The target is the GxxExxY protein from Bacteroidota.

Target sequence: MKTENKIQYLTYLDVRIYDQHLMLIEAKGYSEHERPGVPKLVPAHQIGHRSKERILELDFINQPVGDSKKEKVTFDIKIVIDLGKLPDNLMGVKVIAEENADIILI

Starting binder sequence: MRVDAVVRVDDDTLVDVRGTLRVARDSQGRLVFDLRARVRPRNESDRYGLRSAFLSAVASVLAELLARRYGGPVRVLVTLER

All structures and binding outcomes here came from computer predictions, and none was measured.

## Round 1: S56V

The binder's helical S56 hydrogen-bonded to the target's K94 and rested against I96. With S56V, the binder was predicted to bind far less avidly. No reliable pose emerged. Valine lacks a hydroxyl and suits helices poorly, and either could have mattered.

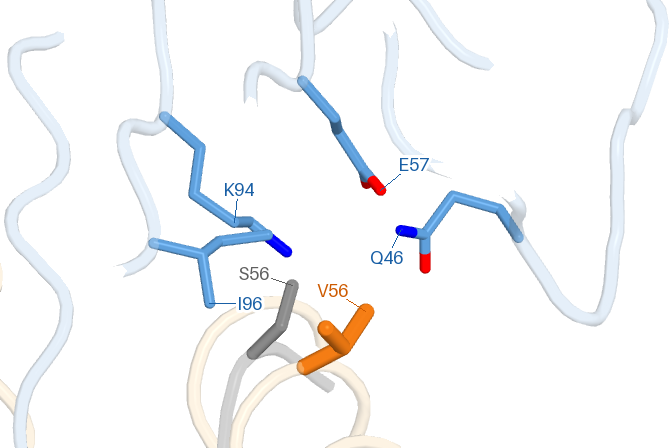
S56V near the target's K94 and I96, with the old side chain gray, the new one orange and target residues blue. Dashes in these pictures mark polar contacts in a single prediction; a bond that most other predictions lack is treated as absent in the text.

## Round 2: V9P

V9, in the binder's first strand, had no consistent target contact. With V9P in place, modelled binding was worse. The complex could not be placed with confidence, perhaps because proline disturbed the binder's own sheet.

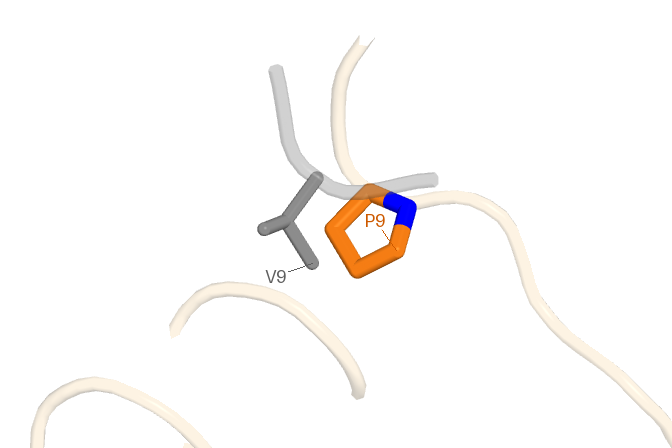
V9P, with no target residue close enough to draw.

## Round 3: L77W

L77, in the binder's fourth strand, lay against the target's N100 and D102. Relative to the parent sequence, L77W lowered predicted affinity. Its pose was uncertain; tryptophan may have been too bulky where the two proteins' strands paired.

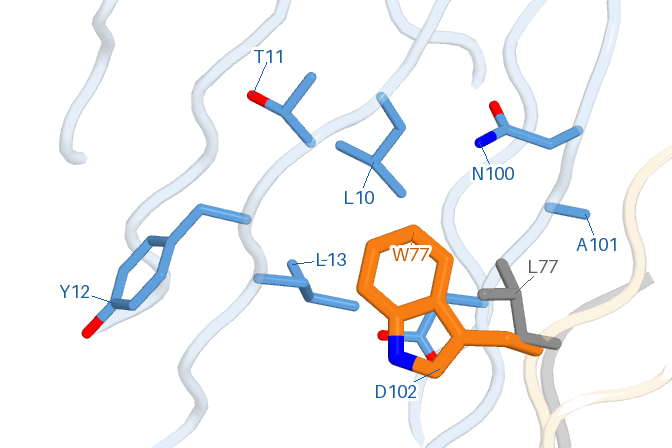
L77W near the target's L10, N100 and D102.

## Round 4: L77Y

L77Y put tyrosine in place of the same leucine, beside the target's N100 and D102. The binder was expected to bind much less avidly. Again no dependable pose appeared, suggesting that large rings fitted poorly here.

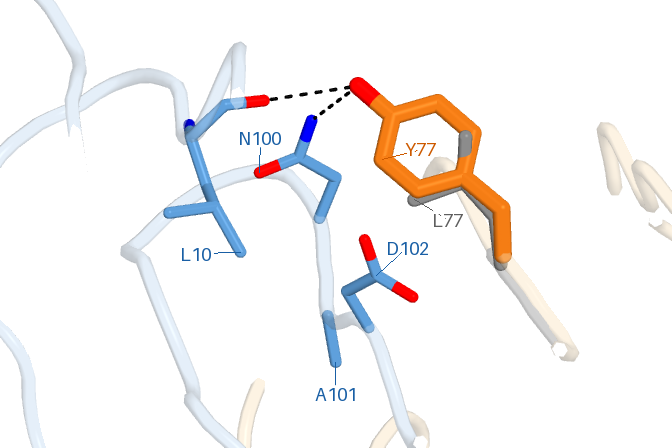
L77Y near the target's N100 and D102.

## Round 5: Q28E/E64N

The binder's loop residue Q28 hydrogen-bonded to the target's D14, while helical E64 touched the target's like-charged E53. With Q28E/E64N, computed binding was weaker. E28 formed a salt bridge with the target's R16 but sat near D14, and N64 made no lasting contact. The new repulsion may have outweighed the gains, though neither edit was tested alone.

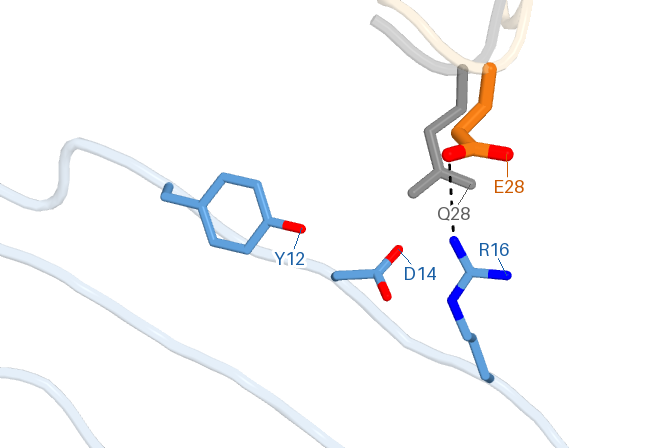
Q28E near the target's D14 and R16.

## Round 6: Q28A/L55Q

Q28A/L55Q replaced the binder's partner for the target's D14 and a helical leucine that leaned on the target's N100 and A101. Predicted affinity fell below that of the parent sequence. A28 lost contact, and Q55 only grazed the target's E98 and E99. The pose shifted, breaking the salt bridge from the binder's R51 to the target's E99. Either edit could have loosened the fit.

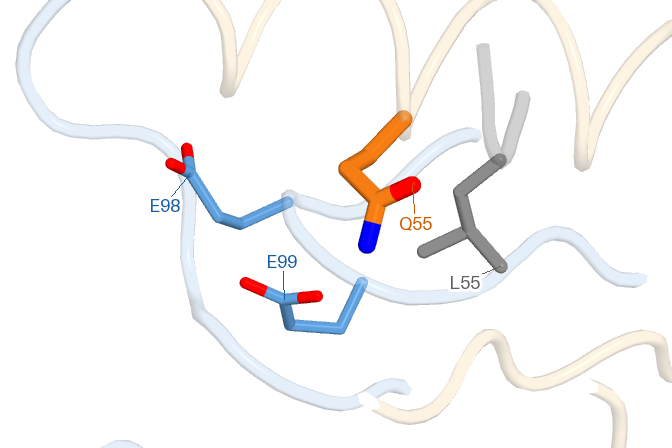
L55Q near the target's E98 and E99, with the old binder overlaid on the new pose.

## Round 7: R75W

R75, in the binder's fourth strand, formed a salt bridge with the target's D102 and lay against I104. With R75W, modelled binding was far less avid. No trustworthy pose remained. Tryptophan offered a nonpolar surface but no positive charge, which probably mattered beside the aspartate.

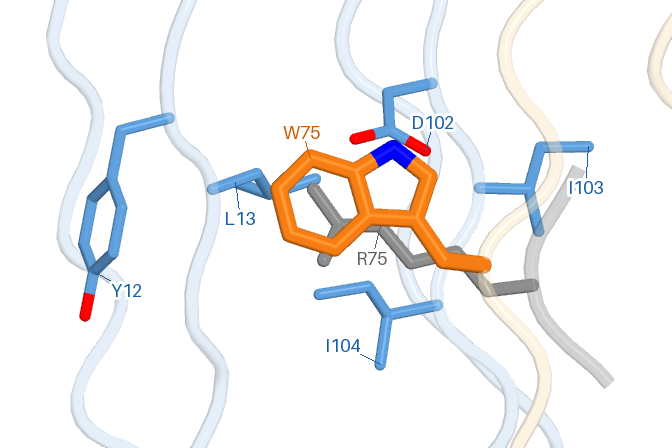
R75W near the target's D102 and I104.

## Round 8: L77I/L80F

The binder's L77 touched the target's N100 and D102, and L80 met the target's E99 through packing and a backbone hydrogen bond. With L77I/L80F in place, the binder was predicted to bind worse. I77 touched only D102, and F80 kept only the backbone bond. The leucines apparently fitted more closely.

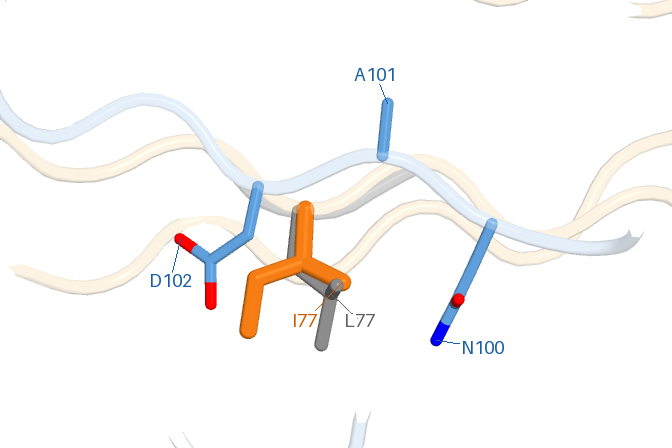
L77I near the target's N100 and D102.

## Round 9: S60D

The binder's helical S60 hydrogen-bonded to the target's K94. Compared with the parent sequence, S60D raised predicted affinity and was carried forward. D60 formed a salt bridge with K94. That charge pair likely outweighed both the closeness of the target's acidic E57 and the contacts lost at the binder's S56 and A63.

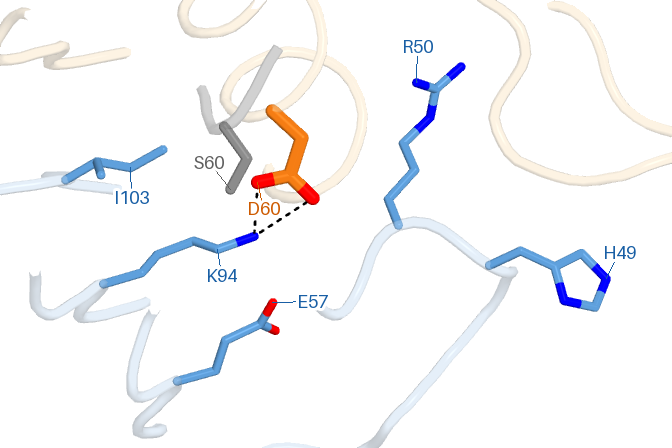
S60D near the target's E57 and K94.

## Round 10: R47A/G49A

The binder's loop residues R47 and G49 had no regular target partners. With R47A/G49A, the binder was expected to bind far less avidly than the S60D parent sequence. Neither alanine engaged the target, so contacts did not explain the drop; the loop's shape may have changed.

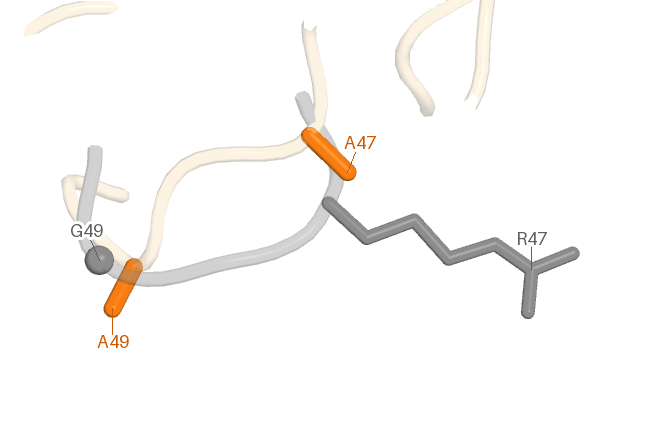
R47A/G49A, with the old binder overlaid on the new pose and no target residue close enough to draw.

## Round 11: E44R/G72L

E44 and G72, both in binder loops, made no sustained target contact. With E44R/G72L, computed binding was worse. Neither new side chain settled against the target, and the mixed gains and losses elsewhere offered no clear cause.

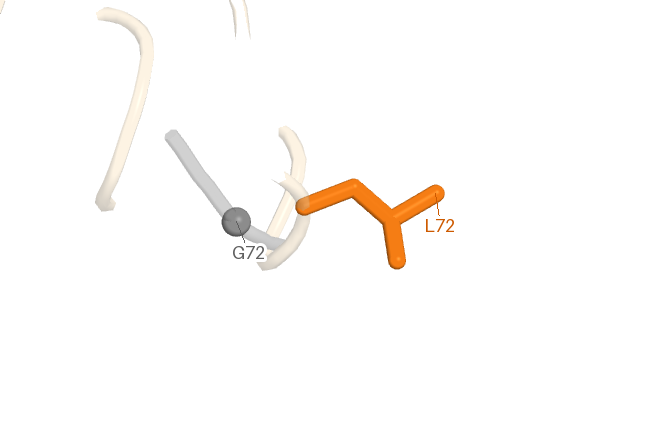
G72L, with the old binder overlaid on the new pose and no target residue close enough to draw.

## Round 12: S56D

The binder's S56 still hydrogen-bonded to the target's K94. Against the parent sequence, S56D sharply lowered predicted affinity. D56 made a salt bridge with K94 but approached the target's E57, adding negative charge one helical turn from the binder's D60. Together with S56V, this suggested a site suited to a small, neutral hydrogen-bonding residue.

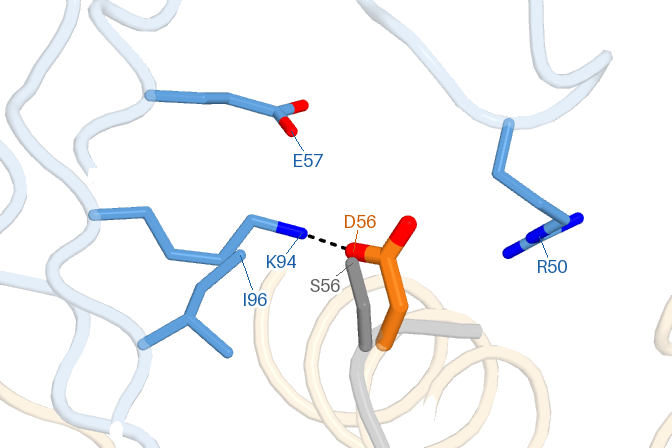
S56D near the target's E57 and K94.

## Round 13: R75M/L77N

The binder's R75 now hydrogen-bonded to the backbone of the target's L13, besides contacting D102 and I104, while L77 touched D102. With R75M/L77N, modelled binding was much less avid. The pose was unresolved. Losing arginine's charge was a plausible cause, but L77N could have contributed.

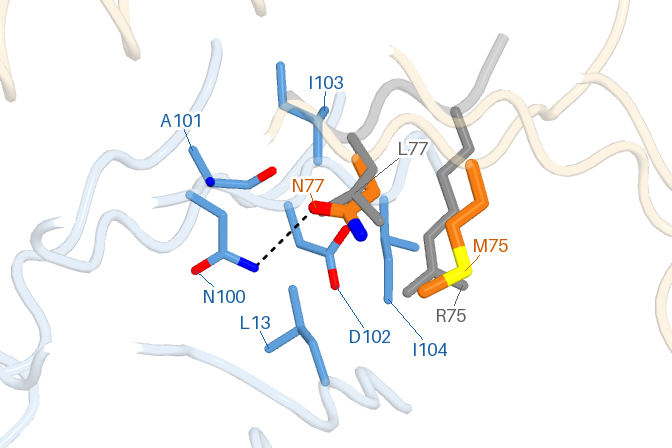
R75M/L77N near the target's L13, D102 and I104.

## Round 14: V9E

The binder's V9 only brushed the target's R50. With V9E in place, the binder was predicted to bind worse. E9 gained no stable partner. Glutamate, like proline, favors strands less than valine does, so the cost may have lain in the binder's fold.

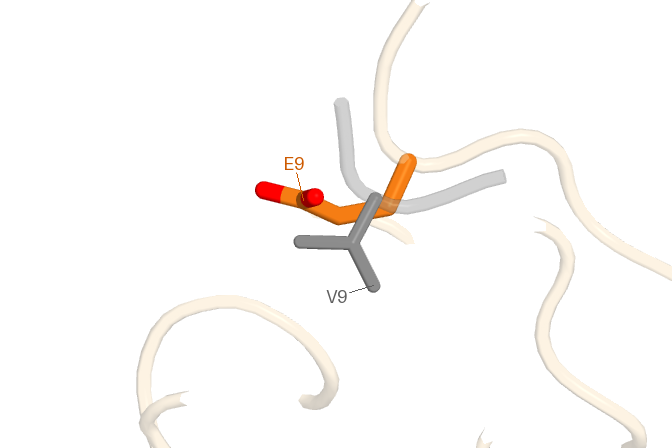
V9E, with no target residue close enough to draw.

## Round 15: L55I/R75F

The binder's L55 rested on the target's N100 and A101, and R75 engaged the target's L13, D102 and I104. L55I/R75F put expected affinity far below that of the parent sequence. No convincing pose was found. Phenylalanine could not supply arginine's polar bonds, a likely cost, though isoleucine's share was unknown.

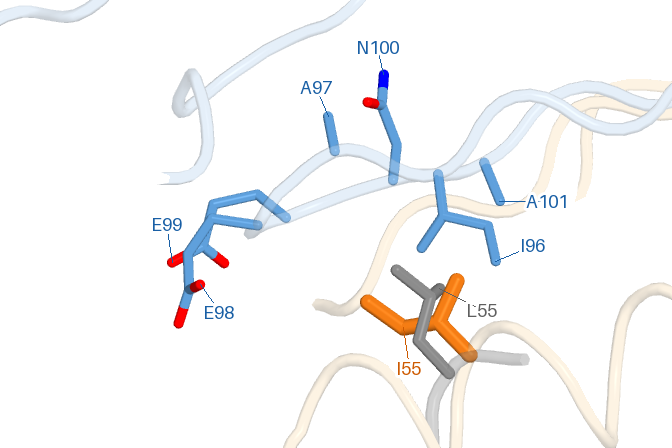
L55I near the target's N100 and A101.

## Round 16: L50D/G72L

In the parent sequence, the binder's loop residues L50 and G72 had no persistent target contacts. With L50D/G72L, the binder was predicted to bind far more avidly, and both edits were kept.

D50 stayed clear of the target, while L72 nestled against the target's L105 and I106. Elsewhere, the binder's S27 gained a hydrogen bond to the target's D14, and Q28 reached the target's R16 and the backbone of I17, although some packing was lost. Extra hydrophobic contact probably helped, but G72L had made none alongside E44R, so the credit belonged to the pair.

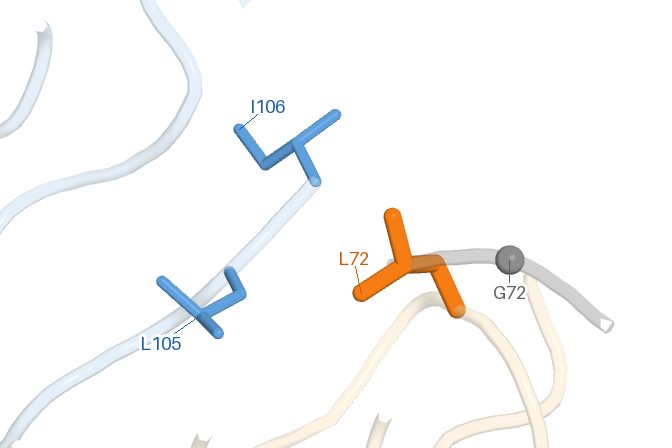
G72L near the target's L105 and I106, with the old binder overlaid on the new pose.

## Round 17: R75L/L77V

The binder's R75 still engaged the target's L13, D102 and I104, and L77 touched the target's N100 and D102. With R75L/L77V, computed binding was far worse. The pose became unreliable, as with every replacement of R75, pointing again to its charge without excluding a cost from valine.

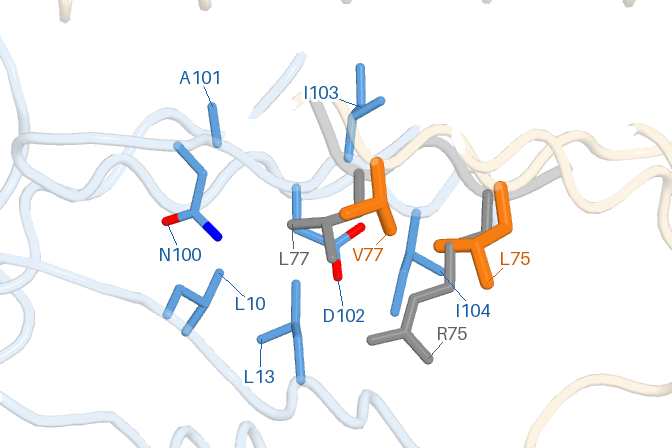
R75L/L77V near the target's L13, N100, D102 and I104.

## Round 18: A59R/V76A

The binder's helical A59 and strand residue V76 both pressed against the target's I103, with which V76 also paired its backbone. Relative to the parent sequence, A59R/V76A greatly lowered predicted affinity. No firm pose emerged. Arginine may have crowded this hydrophobic spot, alanine may have underfilled it, or both.

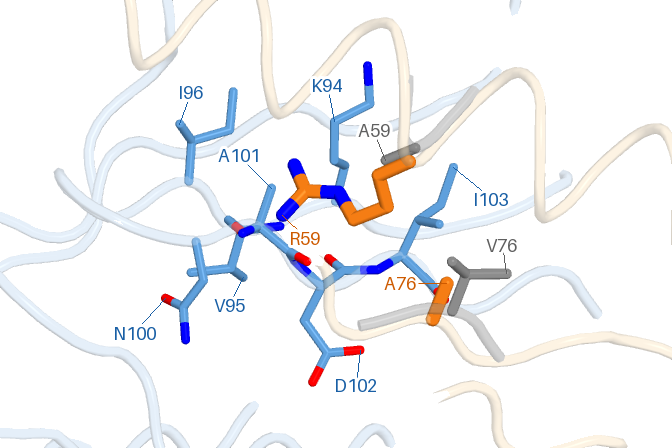
A59R/V76A near the target's I103, with the variant overlaid on the earlier design's pose.

## What the predictions favored

The best design carried L50D/S60D/G72L. It had a confidently modelled interface and far better predicted binding than the start.

Final binder sequence: MRVDAVVRVDDDTLVDVRGTLRVARDSQGRLVFDLRARVRPRNESDRYGDRSAFLSAVADVLAELLARRYGLPVRVLVTLER

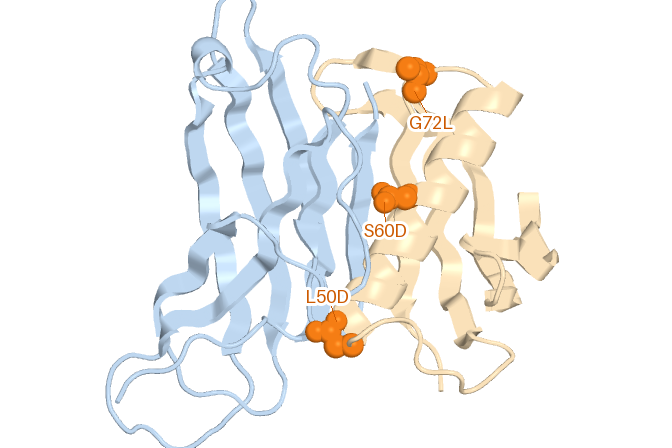
The final complex, with the target pale blue, the binder pale orange and side chains changed from the start as orange spheres.

The predictions favored a binder strand whose V74, V76, V78 and L80 paired backbones with the target's L105, I103, A101 and E99. Along it, position 75 preferred arginine, facing the target's D102, and position 77 preferred leucine.

On the binder's helix, the target's K94 was best served by neutral serine at 56 and aspartate at 60. The binder's R51 paired with the target's acidic E98 and E99, while L55 covered N100. Nonpolar A59, A63, V76 and L72 on the binder covered the target's hydrophobic I103, L105 and I106, with L72 favored in combination with D50. Neutral, polar S27 and Q28 on the binder met the target's D14, R16 and I17.

The predictions argued against removing the charge at binder position 75, placing large rings at 77, or putting valine or aspartate at 56. They also urged caution with the binder's V9 and its R47/G49 loop, where edits were costly despite little or no target contact.